How can a small helical protein hold a surface that mixes exposed nonpolar side chains, acidic groups and a loop rich in arginine and lysine? This site on a PadR family transcriptional regulator from Cytophagales poses that problem for a 68-residue minibinder.

Target: MIETRLGDFEETVMLIVGILGDAEAYAFRIAKAFEQRTGRSISIGAVHSTLDRLETKGFVRSSLKNATSERGDRKKRIFVITALGKRVLKESMEFKVQLWKEYPAFAGKLGLTE

Starting binder: SEREALAEDQRALADFERQRRSLRAEIAAGGPDLAEKRLELLEAELNIQLYRRRIRARRRRIAELEAQ

Folding the sequences together gives this model.
């Protein structure tokens, strides 16, 4: 039984880490990408604390690297999803997909154009 | 090992402290992207606080192991 389910915000942050990819996923860029995709503002502090919790749980790992999008000498704390993190994220997504499929044929019959 | 992890964290902290100094100088000099630089400074400061805590915890663990 999996006791390590993700909160919604943790899940979104992990997805964004994966989307940004190697050498791009540091807190500032994650916050910017979150805002661009959700239309909602988020503080770097909230992203930073969430990444710290995810790293403590073993779902992400960080290292000090030059960011691909940065041309200067300034290294960033870059995050990647671990094998464990990928498993937990996959299970979380599959669970939601399963529930969506169980939703009375509402989504398929009504067409979600809104 | 704990000592190797400590050395890595110490190097990371030093890098973040250099970034803080550089960003503070850039902000004081003015110029473009001031808001972005202030956010980068905040990120560096958060990492400094985190790594200072990590280093203290690693030193305590090493001291405990060596006291056995």
């Amino acid at each position: 039984m999996i006791e390590t389910r993700l909160g919604d915000f943790e899940e979104t942050v992990m997805l964004i880490v994966g989307i940004l990819g190697d050498a791009e996923a540091y807190a500032f860029r994650i916050a910017k990408a979150f805002e661009q995709r959700t239309g909602r503002s988020i503080s770097i502090g909230a992203v930073h604390s969430t990444l710290d919790r995810l790293e403590t749980k073993g779902f992400v790992r960080s290292s000090l690297k030059n960011a691909t999008s940065e041309r200067g000498d300034r290294k960033k704390r870059i995050f990647v999803i671990t094998a464990l993190g990928k498993r937990v994220l996959k299970e979380s997504m599959e669970f939601k997909v399963q529930l969506w499929k169980e939703y009375p044929a509402f989504a398929g019959k009504l067409g979600l154009t809104e | 090992s704990e000592r190797e992890a400590l050395a890595e964290d110490q190097r990371a902290l030093a890098d973040f402290e250099r970034q803080r100094r550089s960003l503070r100088a850039e902000i004081a000099a003015g110029g473009p992207d001031l808001a972005e630089k202030r956010l980068e400074l905040l990120e560096a400061e958060l990492n400094i606080q985190l790594y200072r805590r990590r280093i203290r915890a690693r030193r305590r663990r090493i001291a405990e192991l060596e006291a056995q």

Nothing here is measured in a lab: every structure and every outcome is a computed prediction. Each step modifies the best design so far, and residues belong to the binder unless marked as the target's.

## Step 1

Problem: Leu23 rests on target Arg74, while Arg54 pairs with target Glu55 near target Arg77. Is Leu23 to Gln with Arg54 to Leu an upgrade?

Solution: No, more of a predicted sidegrade, so the starting design stays. Gln23 still meets target Arg74, and Leu54 has no steady partner. Losing the salt bridge may be offset by removing repulsion between the arginines.

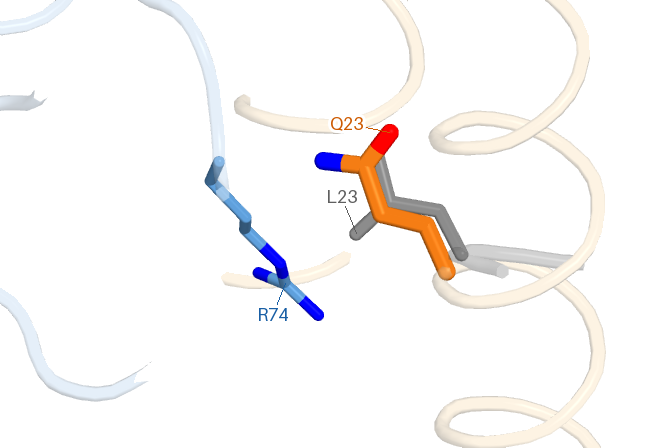
Leu23 to Gln beside target Arg74, with the old side chain gray, the new orange and target residues blue. Throughout, dashed lines are the polar contacts of just the one model drawn; the discussion ignores those that don't recur across predictions.

## Step 2

Problem: Glu40 forms salt bridges with target Arg74 and Lys76, and Tyr51 lies against target Arg77. Would you expect Glu40 to Asp with Tyr51 to Trp to loosen the hold?

Solution: Yes, the predicted hold loosens greatly. No reliable bound arrangement emerges, so contacts cannot explain why.

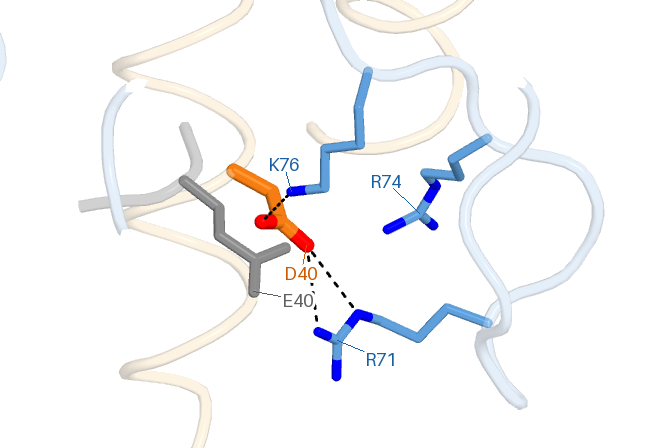
Glu40 to Asp with target Arg71, Arg74 and Lys76.

## Step 3

Problem: Leu46, in the second helix, sits against target Ile44 and His48. Does Leu46 to Asn weaken or strengthen the grip?

Solution: It sharply weakens the predicted grip. The binder cannot be placed with confidence, perhaps because a polar amide substitutes poorly for leucine's nonpolar packing.

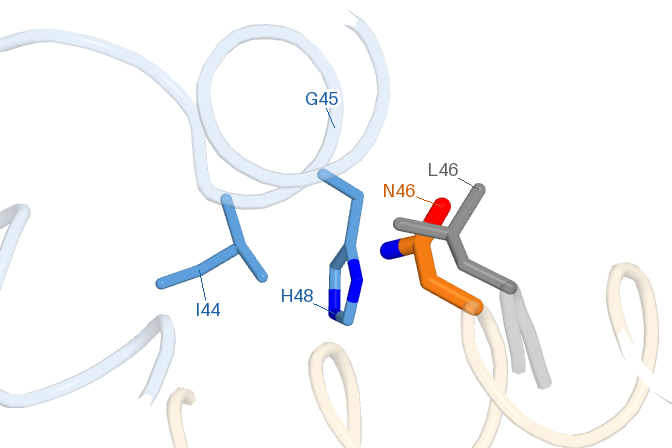
Leu46 to Asn with target Ile44, Gly45 and His48.

## Step 4

Problem: Glu26 pairs with target Arg74, and Leu46 meets target Ile44 and His48. Would skipping Glu26 to Asp with Leu46 to Val mean missing a better binder?

Solution: No, predicted binding declines steeply, leaving the placement uncertain. Both replacements keep their chemistry but shorten, suggesting that reach matters at one or both positions.

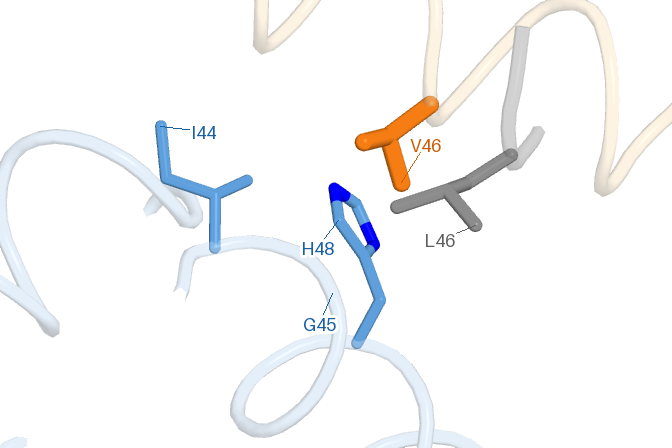
Leu46 to Val with target Ile44, Gly45 and His48.

## Step 5

Problem: Asp15 touches target Leu64 on a strand, and Leu39 touches target Phe28 and Ile44. With Asp15 to Asn and Leu39 to Asn, does the design bind less well?

Solution: No, it is predicted to bind better, and both replacements carry forward. The asparagines keep the same partners, so contacts do not explain the gain.

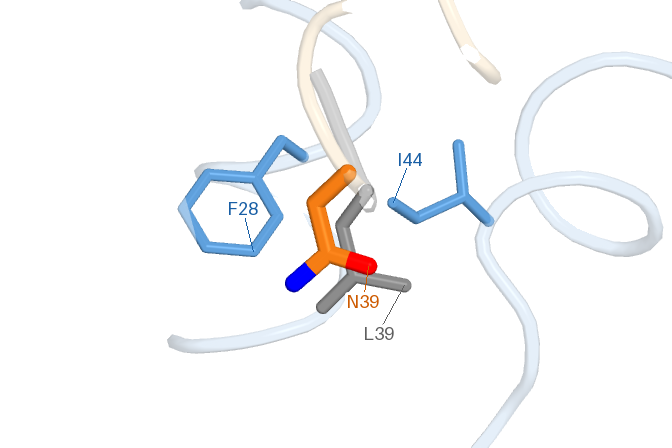
Leu39 to Asn with target Phe28 and Ile44.

## Step 6

Problem: Gln19 lies against target Arg74 and hydrogen-bonds to the backbone of target Lys75; Arg53 pairs with target Asp52. Is Gln19 to Arg with Arg53 to Ala an upgrade?

Solution: No, a large predicted downgrade. Arg19 meets target Arg74 and Lys76 without the backbone bond, and Ala53 loses the salt bridge. Either loss, or repulsion from the positive loop, could be responsible.

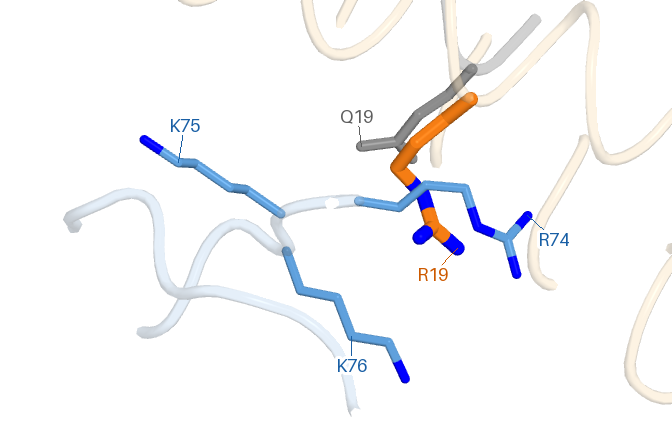
Gln19 to Arg with target Arg74, Lys75 and Lys76.

## Step 7

Problem: Asn15 contacts target Leu64, and Glu36 contacts target Phe28. Would Asn15 to Val with Glu36 to Asp loosen the hold?

Solution: No, the predicted hold is about the same, and neither is kept. Val15 adds contact with target Lys75 while Asp36 only grazes target Phe28, so small effects may cancel.

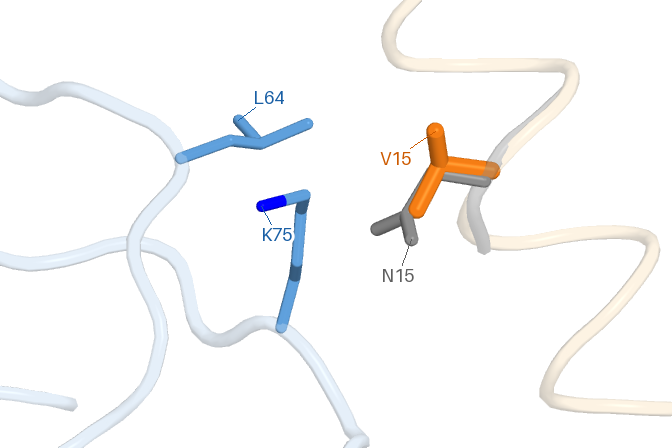
Asn15 to Val with target Leu64 and Lys75.

## Step 8

Problem: Leu46 spans target Ile44 and His48. Does Leu46 to Thr weaken or strengthen the grip?

Solution: It greatly weakens the modelled grip. Thr46 reaches only target His48, and neighbouring Asn47 loses its hydrogen bonds to target His48 and Arg77. Leucine's longer, nonpolar side chain probably seats this stretch of helix.

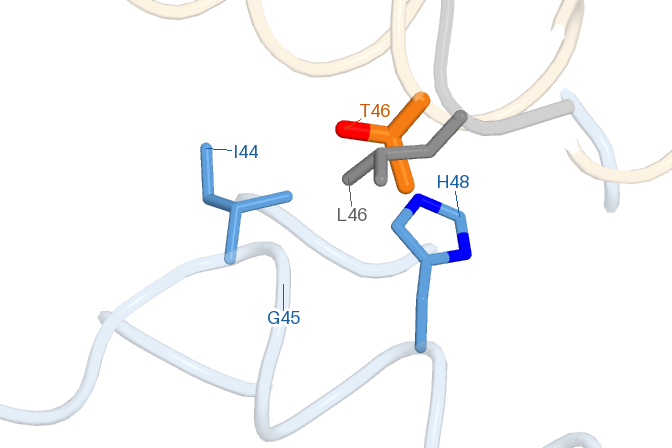
Leu46 to Thr with target Ile44, Gly45 and His48.

## Step 9

Problem: Leu23 touches target Arg74, and Leu50 touches target His48. Would skipping Leu23 to Tyr with Leu50 to His mean missing a better binder?

Solution: Yes, predicted binding improves, and both are kept. Tyr23 stays against target Arg74 and hydrogen-bonds to target Lys76, while His50 hydrogen-bonds to target Arg77. Polar rings may suit these basic residues by combining packing with bonding, though neither replacement is tested alone.

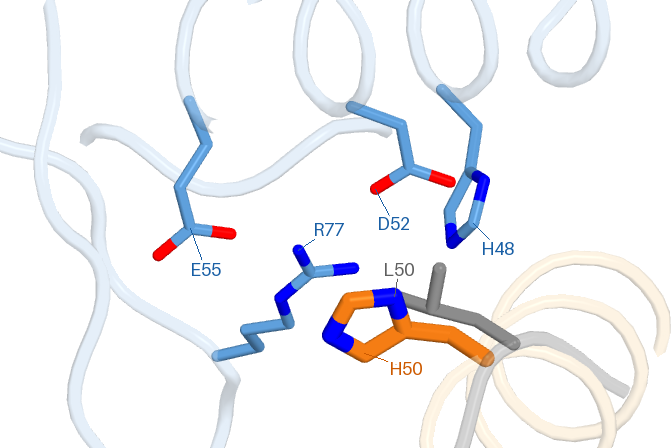
Leu50 to His with target His48, Asp52, Glu55 and Arg77.

## Step 10

Problem: Ser22, in the first helix, hydrogen-bonds to target Arg74. Does the Ser22 to Thr variant bind less well?

Solution: No, it is predicted to bind about as well, and Ser22 stays. Thr22 only brushes target Arg74, suggesting that the hydrogen bond contributes little.

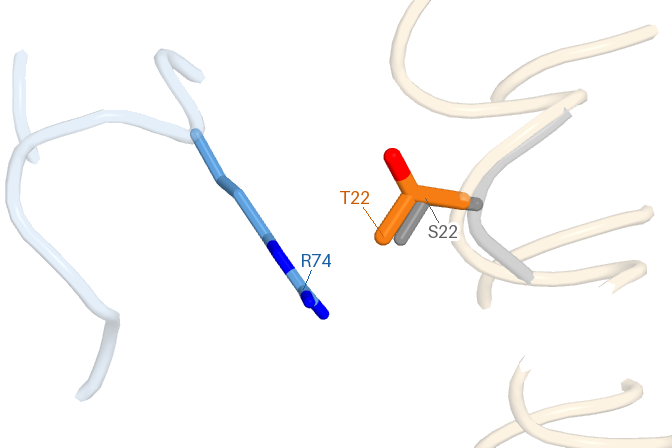
Ser22 to Thr with target Arg74.

## Step 11

Problem: Glu26 pairs with target Arg74, and Glu43 hydrogen-bonds to the backbone of target Ala27 and Phe28. Is Glu26 to Ala with Glu43 to Gln an upgrade?

Solution: No, a large computed downgrade. Ala26 makes no lasting contact, and Gln43 retains the backbone bond only to target Phe28. Removing negative charge near a positive surface is a plausible cause.

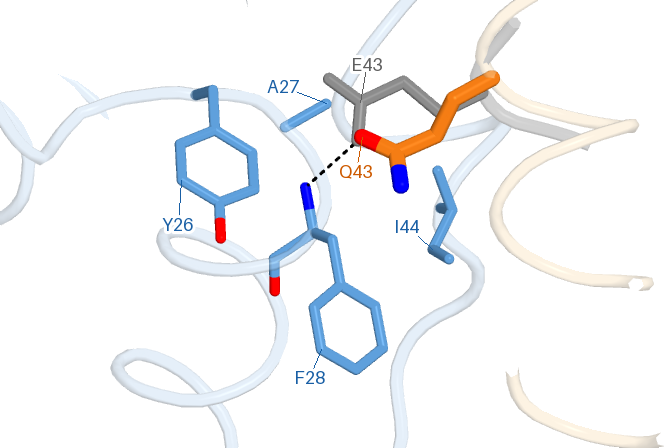
Glu43 to Gln with target Tyr26, Ala27, Phe28 and Ile44.

## Step 12

Problem: Glu43 meets the backbone of target Ala27 and Phe28, where a helix begins. Would you expect Glu43 to Asp to loosen the hold?

Solution: No, the predicted hold tightens, and Asp43 carries forward. It touches target Tyr26 and Phe28 and bonds to the latter's backbone. Glu36 gains a salt bridge to target Arg29, and Glu40 a hydrogen bond to target Tyr26. The shorter acid may draw these neighbours closer while still suiting the backbone NH groups at a helix start.

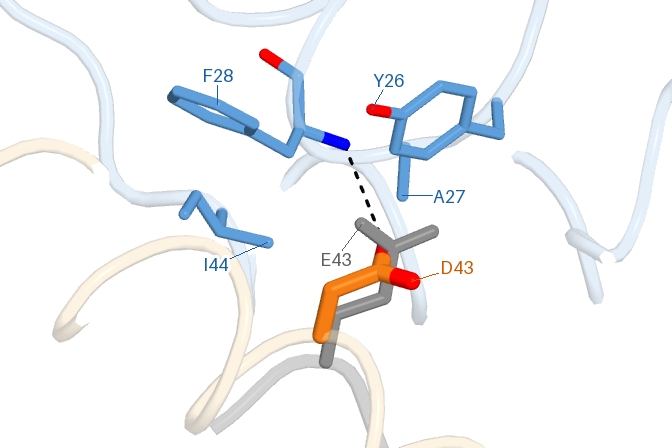
Glu43 to Asp with target Tyr26, Ala27, Phe28 and Ile44.

## Step 13

Problem: Asp43 bonds to the backbone of target Phe28, and His50 to target Arg77. Does Asp43 to Tyr with His50 to Glu weaken or strengthen the grip?

Solution: It severely weakens the predicted grip. The binder shifts, with Tyr43 against target Ala27, Ile44 and His48, and Glu50 beside target Asp52. Added bulk, the lost backbone bond and repulsion between acids could each contribute.

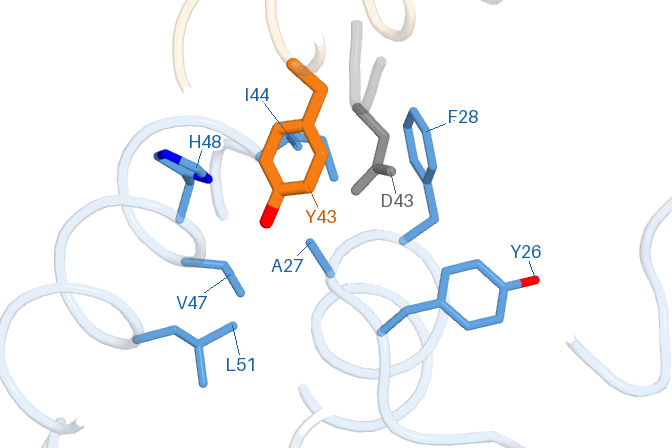
Asp43 to Tyr with target Ala27, Phe28, Ile44 and His48.

## Step 14

Problem: Phe16 lies against target Leu64, Lys76 and Arg77, and Asp43 against target Tyr26 and Phe28. Would skipping Phe16 to Asp with Asp43 to Met mean missing a better binder?

Solution: No, predicted binding falls sharply. Asp16 finds no steady partner, and Met43 turns to target Ala27, Ile44 and His48. The cost probably comes from losing the ring's packing, the backbone bond at 43, or both.

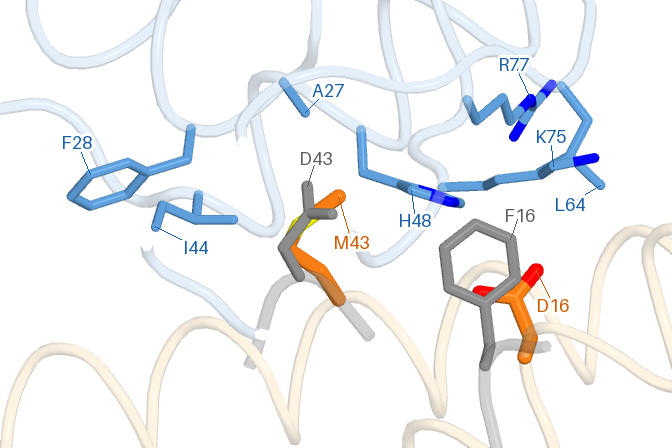
Asp43 to Met and Phe16 to Asp with target Ala27, Phe28, Ile44, His48, Leu64, Lys75 and Arg77.

## Step 15

Problem: Asn47 hydrogen-bonds to target His48 and Arg77. Does the Asn47 to Pro variant bind less well?

Solution: Yes, far less well in the prediction. Pro47 touches target Arg77 without those bonds, and Glu36 loses target Phe28 and Arg29. Proline lacks a backbone NH and may also distort the helix.

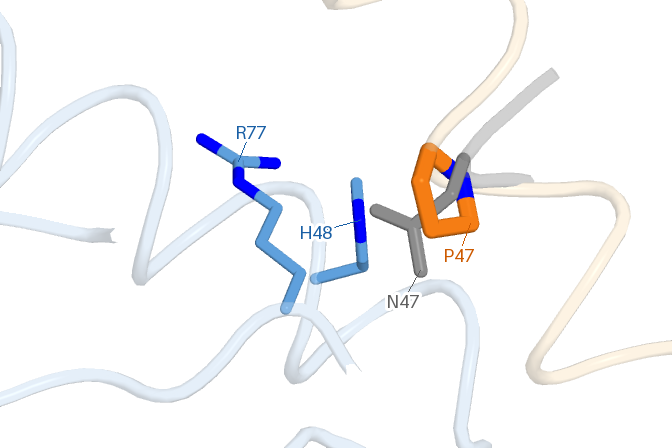
Asn47 to Pro with target His48 and Arg77.

## Step 16

Problem: Asn39 touches target Phe28 and Ile44, and His50 bonds to target Arg77. Is Asn39 to Val with His50 to Asp an upgrade?

Solution: No, a large predicted downgrade. Asp50 bonds to target His48 and forms a salt bridge with target Arg77, but Val39 loses target Ile44 and Glu36 loses target Arg29. Such losses may outweigh the new bonds.

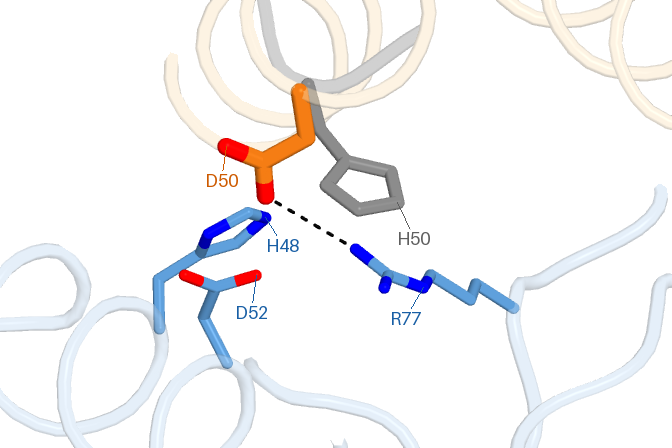
His50 to Asp with target His48, Asp52 and Arg77.

## Step 17

Problem: Glu26 pairs with target Arg74, and Leu46 rests on target Ile44 and His48. Would Glu26 to Tyr with Leu46 to Asp loosen the hold?

Solution: Yes, the predicted hold loosens. Binder Tyr26 has no stable contact, and Asp46 keeps only target His48. The missing salt bridge and reduced nonpolar packing are both likely costs.

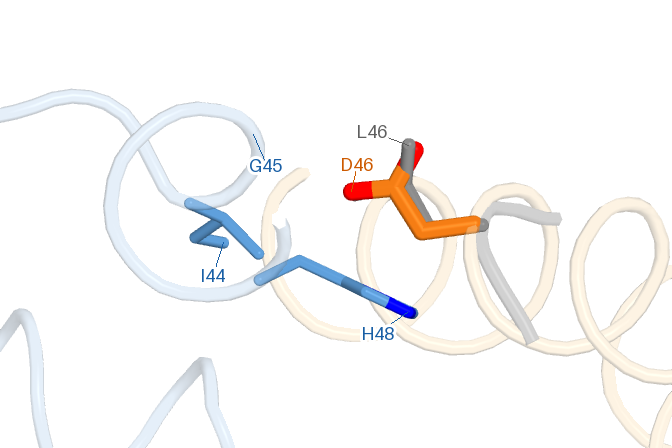
Leu46 to Asp with target Ile44, Gly45 and His48.

## What the target wants

The best design overall combines Asp15 to Asn, Leu23 to Tyr, Leu39 to Asn, Glu43 to Asp and Leu50 to His. It is predicted to bind far better than the start, with a confidently modelled interface.

Final binder: SEREALAEDQRALANFERQRRSYRAEIAAGGPDLAEKRNELLDAELNIQHYRRRIRARRRRIAELEAQ

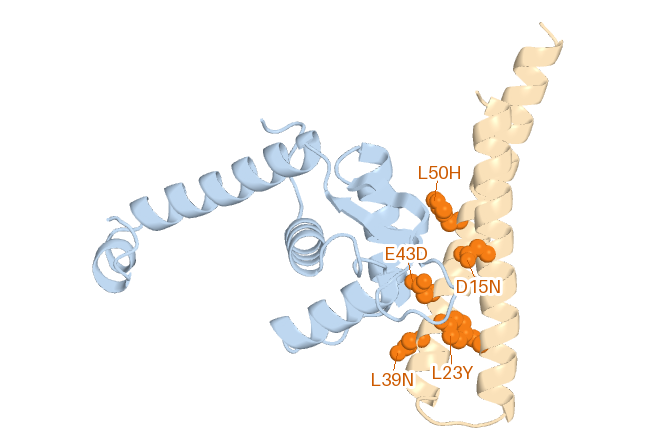
The final complex, with the target pale blue, the binder pale orange and side chains that differ from the start as orange spheres.

The clearest evidence concerns the second helix. Predictions favor leucine's nonpolar reach at 46 against target Ile44 and His48, a short acid at 43 by the backbone of target Phe28, and hydrogen-bonding Asn over Pro at 47.

With less certainty, since the replacements come in pairs, they favor Asn at 15 and 39 and polar rings at 23 and 50. They also support keeping Phe16 against target Leu64, and Gln19, Glu26 and Glu40 by the target's basic stretch. Position 22 tolerates Thr.

The predictions argue against smaller or polar residues at 46 and, more tentatively, against neutral or bulky residues at 43, positive charge at 19 and acids at 50.